# Where a nanobody meets a single-stranded DNA-binding protein

The target is the single-stranded DNA-binding protein from *Bifidobacterium pseudolongum*; the sequence shown may be one domain of it.

Target sequence: MAVMDNKERKVWLSGTLSEDAIVTAGYGGRKTLRLVIKPHGADQAVEAVSHHMAMAQQVELCRPRIGNDVMLYGSIRRDDDTGKVFIDPRVIAFDAICADGDGA

Starting nanobody: EVQLVESGGGLVRAGGSLRLSCAASLRSPSLRILFMGWFRQDPGKEREFVAAIMMRSGGTSYPDSVKGRFTISKDNARNAVYLQMNNLKPEDTAVYYCAVNVLDISTGIQETYWGQGTQVTVSS

Co-folded model of the target and the binder:
């Protein structure tokens, strides 16, 4: 199935995690960060997915949980297998205090 | 619905410092500030994220290009944020835009409002 690339649209929003943040190890040692976020004011959650190792490491250190507040800025993308829209975050911030993270 | 007042830009030599300020005025009781921040833009380029702070929790975020040199802070009583920019480099030259994201609790919609921008010029 061919991937239809939309022109890159940016989104800047905040909301509440609907699930604990998850980092999974993928094929070849790659890490995938997945966030499920209910935007403030909205009824439905959106998904953010990142393959950036530094972002995944930030989340592993912070371990944000369901109910934590999240701000993100990133690109709207579409999964080529399912057609589902998700956010590819470039920037994330959480209200959670990172355990053992730098700068704390 | 939302007005932003920016200040603090100017001309500075490389290695110098500037402090930008931005205050938001909300014209409706249904609005809530969620976060505020700064973007910057060179002519002919897209706006680039610089810093943001969550107004309730104080959580912050920065791109690698400014991390360790720029610090964002807030004053909730004034609905204001400040950007302390240290060790400035010529590549930091840009128009800096304050931005605020607000939730309208009557509609459930988040919207971003932008300031008019302030020029920061860093000479070699």
């Amino acid at each position: 199935m061919a991937v239809m690339d939309n022109k890159e649209r940016k989104v800047w929003l905040s909301g509440t995690l609907s699930e604990d943040a998850i980092v999974t190890a993928g094929y070849g040692g790659r890490k995938t960060l997945r966030l499920v976020i209910k935007p403030h004011g909205a009824d439905q959650a959106v998904e953010a997915v990142s393959h950036h190792m530094a972002m995944a490491q930030q989340v592993e250190l912070c371990r944000p949980r369901i109910g934590n507040d999240v701000m993100l800025y990133g690109s709207i993308r579409r999964d080529d297998d399912t057609g589902k829209v998700f956010i590819d975050p470039r920037v994330i911030a959480f209200d959670a205090i990172c355990a053992d993270g730098d700068g704390a | 619905e939302v007005q932003l007042v920016e200040s603090g830009g100017g001309l500075v030599r490389a290695g110098g410092s500037l402090r930008l300020s931005c205050a938001a005025s909300l014209r409706s009781p249904s609005l809530r500030i969620l976060f505020m921040g700064w973007f910057r833009q060179d002519p002919g380029k897209e706006r680039e994220f610089v810093a943001a702070i969550m107004m309730r929790s104080g959580g912050t975020s920065y791109p690698d290009s400014v991390k360790g040199r720029f610090t964002i802070s807030k004053d909730n009583a004034r609905n204001a944020v400040y950007l302390q920019m240290n060790n400035l480099k010529p590549e930091d030259t840009a128009v800096y835009y304050c931005a605020v994201n607000v939730l309208d609790i009557s509609t459930g919609i988040q919207e971003t409002y932008w300031g008019q921008g302030t020029q920061v010029t860093v000479s070699s």

Every structure and ranking described here is computed, not measured in an experiment.

## G37D

Counting residues sequentially along each chain, G37 sits in the binder's CDR1 and only grazes the target's W12. What happens when aspartate gives this bare position a charged side chain?

Prediction: the mutant ranks worse than the starting design, which stays the current lead. D37 now rests against W12, and the binder's L34 picks up S14. More contact does not help here, perhaps because the spot has little room for a side chain.

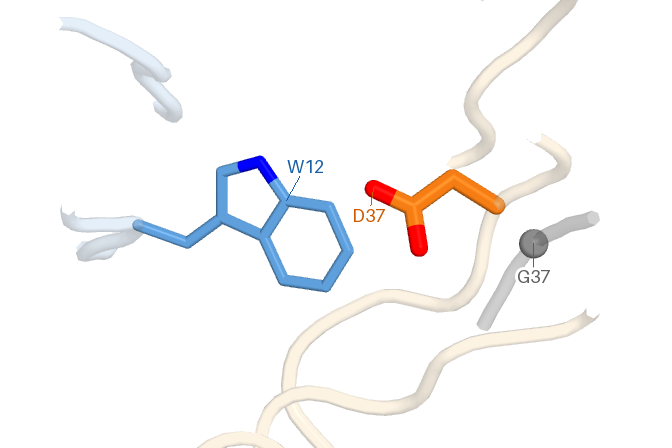
Close-up of G37D beside the target's W12, with the old side chain in gray, the new one in orange and the target residue in blue. The close-ups each come from a single predicted structure, whose polar contacts are dashed; the text follows the consensus of the predictions, so the two can differ.

## S57Y + Q110N

S57, in CDR2, lies against the target's D95. Q110, in CDR3, touches L13, and its side chain hydrogen-bonds to the backbone of S14 and H40. Can a large aromatic at 57 and a shorter amide at 110 improve on that?

Prediction: the double mutant is predicted to bind worse, and the current lead stands. Y57 reaches D95, A96 and I97, with a hydrogen bond from its own backbone to D95. N110 keeps a hydrogen bond to S14 and contact with H40, but loses L13 and the bonds to the target's backbone. Asparagine's shorter side chain may explain that loss. The whole pose also shifts, so neither mutation can be blamed alone.

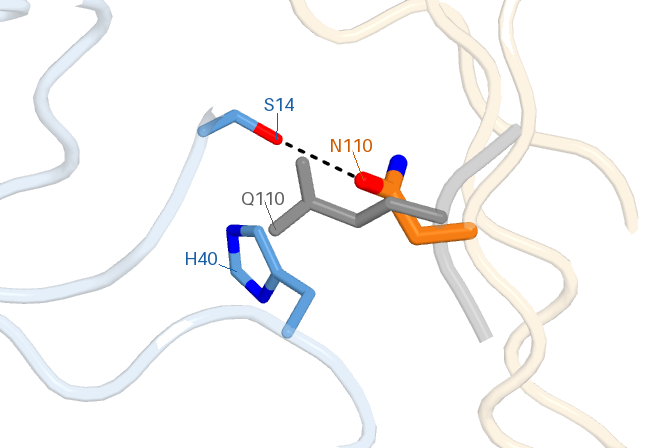
Close-up of Q110N near the target's S14 and H40, with the old binder laid onto the new pose.

## L103F

L103, in CDR3, sits against the target's H40. Would phenylalanine, larger and aromatic, make a better partner for that histidine?

Prediction: no, the mutant ranks far worse, and the current lead is unchanged. F103 still touches H40 and no other listed contact changes, so the contacts do not explain the drop. The extra bulk is one possible cause.

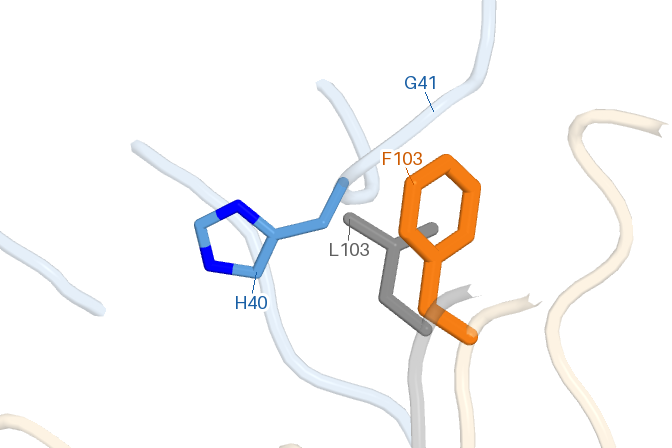
Close-up of L103F near the target's H40 and G41.

## A52P + Q110R

A52, in CDR2, comes only marginally close to the target's W12 and M71, while Q110 still has the contacts described above. What do a proline at 52 and a positive charge at 110 do together?

Prediction: predicted affinity is far lower, and the current lead remains. P52 gains M71, V91 and A93, and R110 forms a salt bridge with D69 while touching H40. But the pose shifts: L34 loses H40, F35 loses L13 and F39 loses Y73. The new charge pair probably does not make up for those losses, though the two mutations cannot be separated.

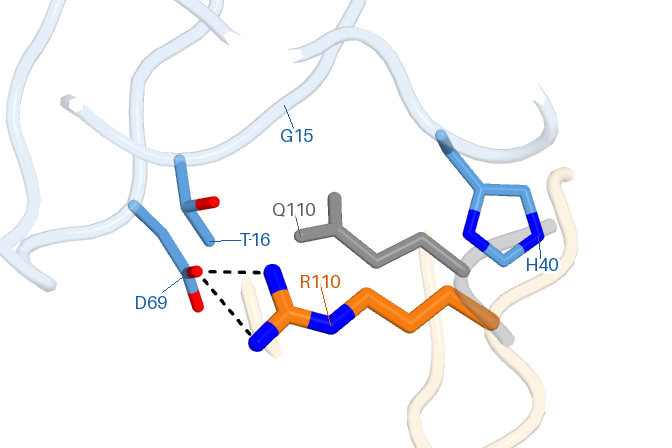
Close-up of Q110R near the target's G15, T16, H40 and D69, with the old binder laid onto the new pose.

## G59P + G108R

Two glycines change at once. G59, in CDR2, skims the target's F94; G108, in CDR3, passes close to H40, G41 and A42. Do proline and arginine make more of these edges?

Prediction: the double mutant ranks better and becomes the current lead. P59 rests against F94 and D95. R108 touches G41, hydrogen-bonds to its backbone and forms a salt bridge with D43, while S57 loses D95. Arginine's charge complements D43 and proline adds nonpolar surface, but this trial cannot say which mutation carries the gain.

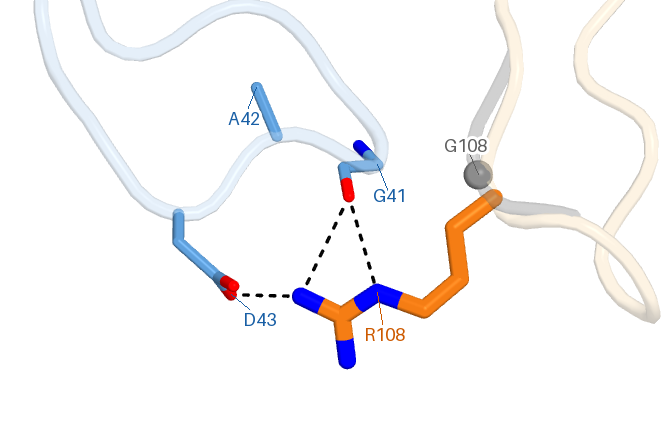
Close-up of G108R near the target's G41, A42 and D43.

## L103I

Back at L103, still against the target's H40, the change is now to isoleucine, a side chain of the same size and a different shape. Does shape matter?

Prediction: hardly at all; the mutant ranks about level, and the current lead is kept. I103 has only marginal contact with H40 and G41, and the binder's E46 ends up near the target's E8, a like charge. Similar size and greasiness may be why so little changes.

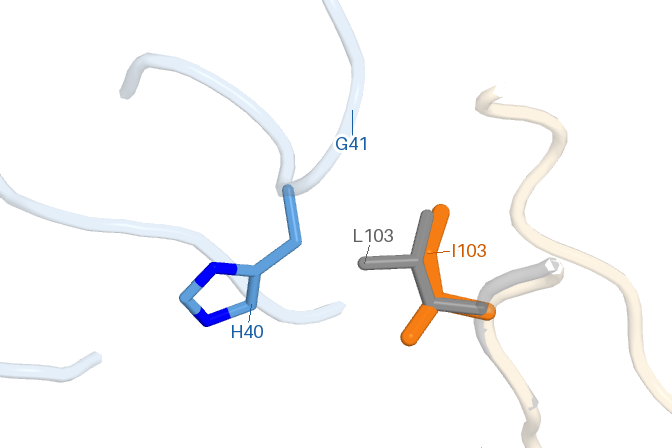
Close-up of L103I near the target's H40 and G41.

## G37Y

G37 still only skirts the target's W12. Could tyrosine, aromatic rather than charged, pair with the tryptophan?

Prediction: the modelled interaction gets far weaker, and the current lead holds. Y37 does touch W12 and hydrogen-bonds to it, yet F39 loses both W12 and Y73, and F49 loses Y73. A likely reason is size: the large side chain appears to cost the neighboring framework aromatics their contacts.

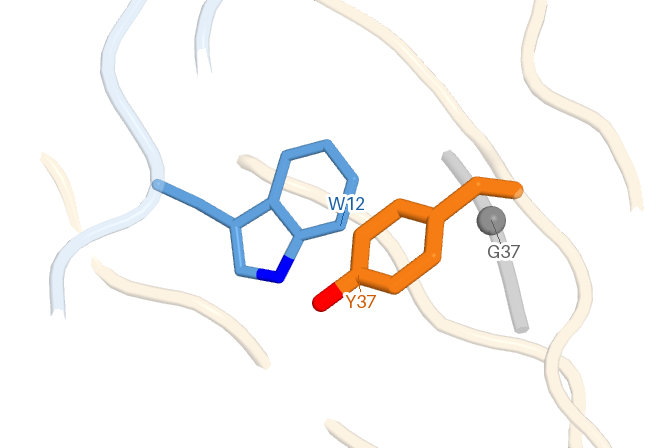
Close-up of G37Y beside the target's W12.

## L34F

L34, in CDR1, lies against the target's H40. Does a larger, aromatic side chain gain from reaching further?

Prediction: the mutant ranks worse, so the current lead does not change. F34 touches both S14 and H40, and N101 gains a hydrogen bond to S14. Meanwhile S61 loses its side-chain hydrogen bond to the backbone of I92. Phenylalanine's added bulk may unsettle the surrounding fit.

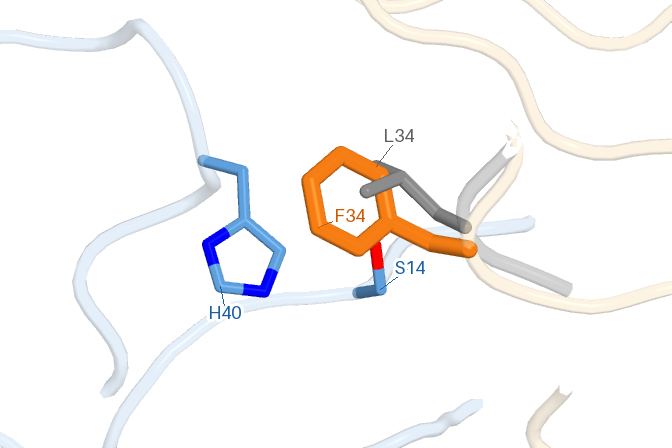
Close-up of L34F near the target's S14 and H40.

## F35Y + R108H

F35, in CDR1, sits against the target's W12, L13, S14 and M71. R108 holds G41 and its salt bridge with D43. What if the first gains a hydroxyl and the second becomes histidine?

Prediction: this pair is predicted to weaken binding by a large margin, and the current lead stays. Y35 side-chain hydrogen bonds reach the backbone of V70 and M71, but its L13 contact goes. H108 keeps only G41. Elsewhere, M54 loses M71 and A93, and F49 loses Y73. Those lost nonpolar contacts may outweigh the new hydrogen bonds; which mutation is responsible stays open.

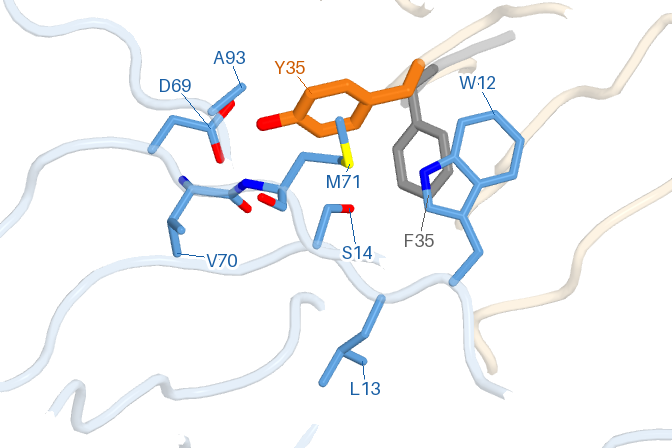
Close-up of F35Y near the target's W12, L13, S14, D69, V70, M71 and A93.

## P59A + R108G

P59 touches the target's F94 and D95, and R108 has its salt bridge with D43. How much is lost if both side chains are trimmed, to alanine and glycine?

Prediction: the mutant ranks about the same, leaving the current lead in place. A59 and G108 make only marginal contacts, while N101 gains a side-chain hydrogen bond to the backbone of W12. This mutant differs from the starting design only by alanine in place of G59, which suggests that the earlier gain may not depend on the arginine's charge.

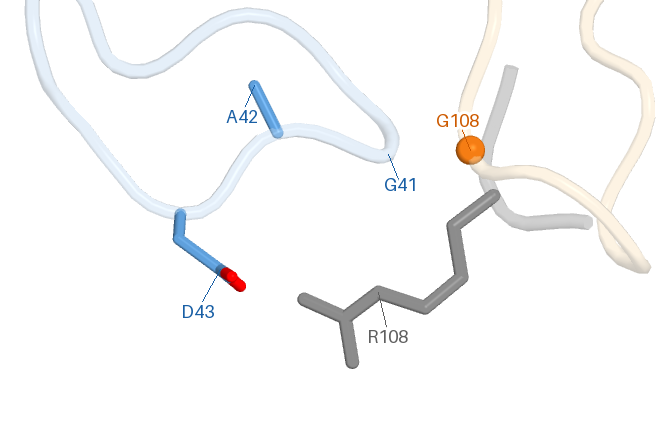
Close-up of R108G near the target's G41, A42 and D43.

## F35N

F35 again, against W12, L13, S14 and M71 of the target. Can a small polar asparagine replace a large aromatic in such a spot?

Prediction: yes, predicted affinity is higher, and F35N joins the current lead. N35 keeps W12 and M71, gives up L13 and hydrogen-bonds to S14. L34 also gains S14, and N101 gains W12. A smaller, polar side chain plausibly suits the serine better.

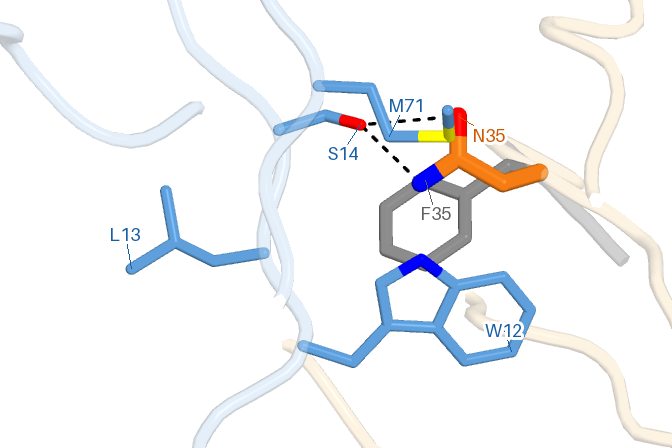
Close-up of F35N near the target's W12, L13, S14 and M71.

## S61Y

S61, in CDR2, uses its side chain to hydrogen-bond to the backbone of the target's I92. Is a bulky tyrosine welcome there?

Prediction: the mutant is predicted to bind worse, and the current lead is retained. Y61 lies against V91 instead, the bond to I92 is gone, and Q110 loses L13. Tyrosine is much larger than serine, and the site may not accommodate it well.

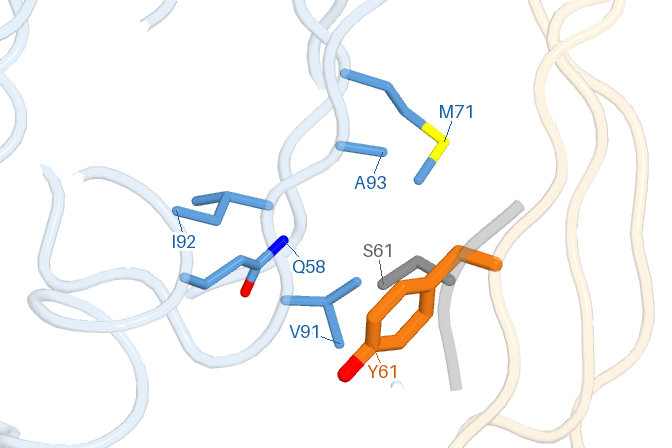
Close-up of S61Y near the target's Q58, M71, V91, I92 and A93.

## P59V

P59 rests against F94 and D95 of the target. Does valine, also compact and nonpolar, do the same job?

Prediction: roughly the same job; the ranking barely moves, and the current lead keeps its proline. V59 touches the same two residues, although S61 loses its hydrogen bond to I92. The similar character of the two side chains is a reasonable explanation.

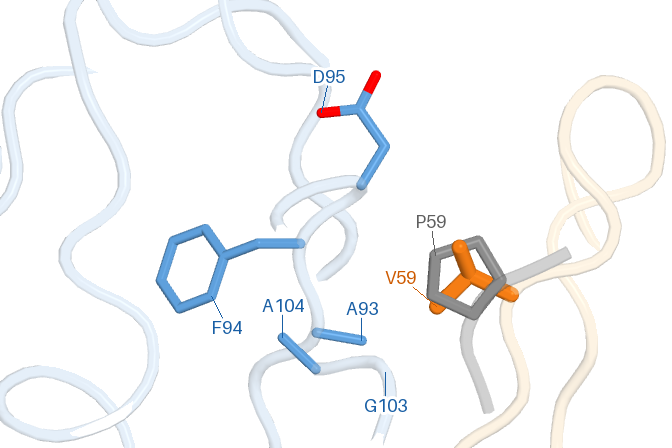
Close-up of P59V near the target's A93, F94, D95, G103 and A104.

## N101Y + R108G

N101, in CDR3, lies against the target's W12, and R108 pairs with D43. Does an aromatic at 101 work when the arginine is removed as well?

Prediction: the double mutant ranks worse, and the current lead carries on. Y101 reaches W12 and L13, and G108 has only slight contact. L34 loses S14, while Q110 loses L13 and its hydrogen bond to the S14 backbone. Tyrosine's bulk may disturb these neighbors, but the trial does not isolate it.

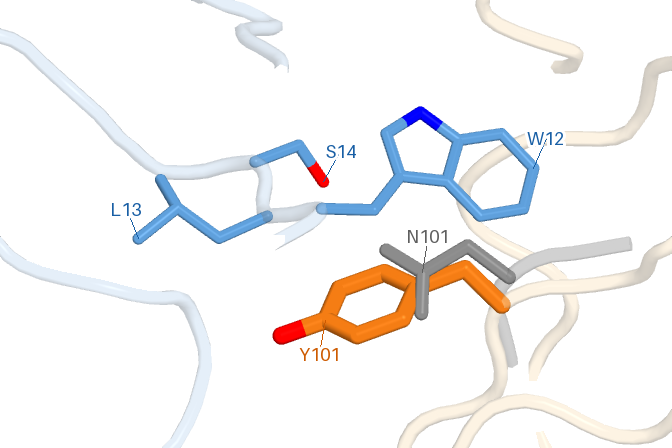
Close-up of N101Y near the target's W12, L13 and S14.

## P59Y + L103I

P59 touches F94 and D95; L103 now touches both H40 and G41 of the target. What does a large aromatic at 59 do alongside isoleucine at 103?

Prediction: the modelled interaction gets weaker, and the current lead survives. Y59 swaps F94 for A96 while keeping D95, and I103 keeps only H40. Q110 loses L13, and T112 loses W12. Since L103I alone changed little in an earlier lead, the larger side chain at 59 is the likelier problem, though not a proven one.

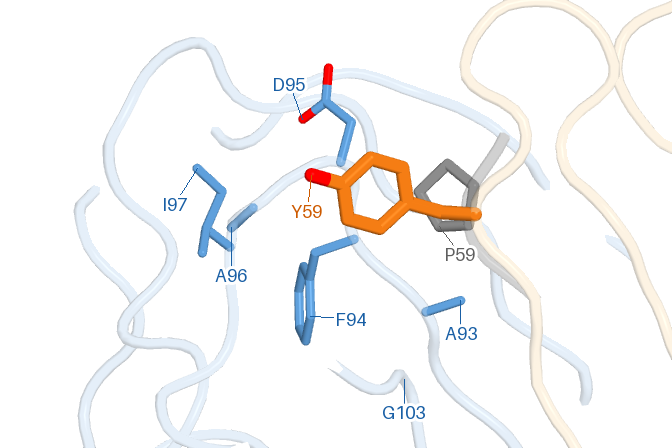
Close-up of P59Y near the target's A93, F94, D95, A96, I97 and G103.

## N101L

N101 still rests against the target's W12. Is a greasy leucine a better neighbor than a polar asparagine?

Prediction: the mutant ranks better and becomes the current lead. L101 keeps W12 and adds L13. A nonpolar side chain of moderate size probably suits this pair of nonpolar residues.

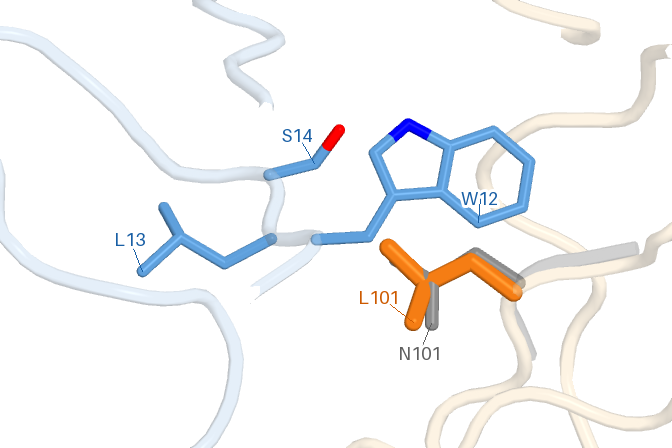
Close-up of N101L near the target's W12, L13 and S14.

## L101P

L101 now touches W12 and L13 of the target. Can proline, nonpolar but smaller and more rigid, take over?

Prediction: it ranks far worse, and the current lead keeps L101. P101 retains W12 but loses L13. F49 also loses Y73, and S61 its hydrogen bond to I92, while M54 gains F94. Proline's shorter reach may be part of the reason.

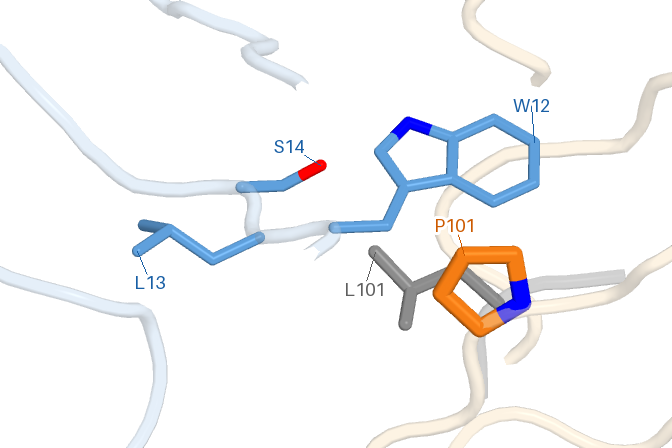
Close-up of L101P near the target's W12, L13 and S14.

## The final design

The overall best carries F35N, G59P, N101L and G108R, and it ranks far better than the starting design.

Final nanobody: EVQLVESGGGLVRAGGSLRLSCAASLRSPSLRILNMGWFRQDPGKEREFVAAIMMRSGPTSYPDSVKGRFTISKDNARNAVYLQMNNLKPEDTAVYYCAVLVLDISTRIQETYWGQGTQVTVSS

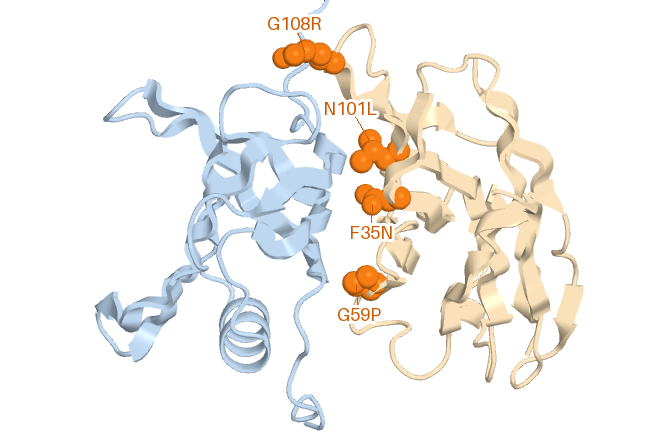
The whole final complex, with the target in pale blue, the binder in pale orange and the side chains that differ from the start as orange spheres.

## What this target wants from a binder

The predictions favor a largely nonpolar CDR3 surface against the target's W12 and L13. Leucine at 101 ranks above asparagine and far above proline; tyrosine also did worse, but only alongside R108G. At 103, leucine or isoleucine is favored over phenylalanine near H40.

Close by, the target's S14 favors a small polar partner: asparagine at 35 beats phenylalanine. Position 37 is best left as glycine, since both a charge and a large aromatic there rank worse. L34 is also favored over phenylalanine.

Along the target's strand from V91 to F94, serine at 61 is preferred to tyrosine. At 59, compact nonpolar side chains look interchangeable, with proline and valine ranking level and alanine similar when paired with R108G. Tyrosine looks less suitable, though it was tried only with L103I.

Two positions call for more caution. R108 can pair with the target's D43, but its benefit is unproven. Q110 keeps hydrogen bonds to the backbone of S14 and H40, and both replacements ranked worse, each in company with another mutation. Overall, the predictions favor modest side chains that preserve neighboring contacts, and they warn against adding bulk or charge merely to touch more of the target.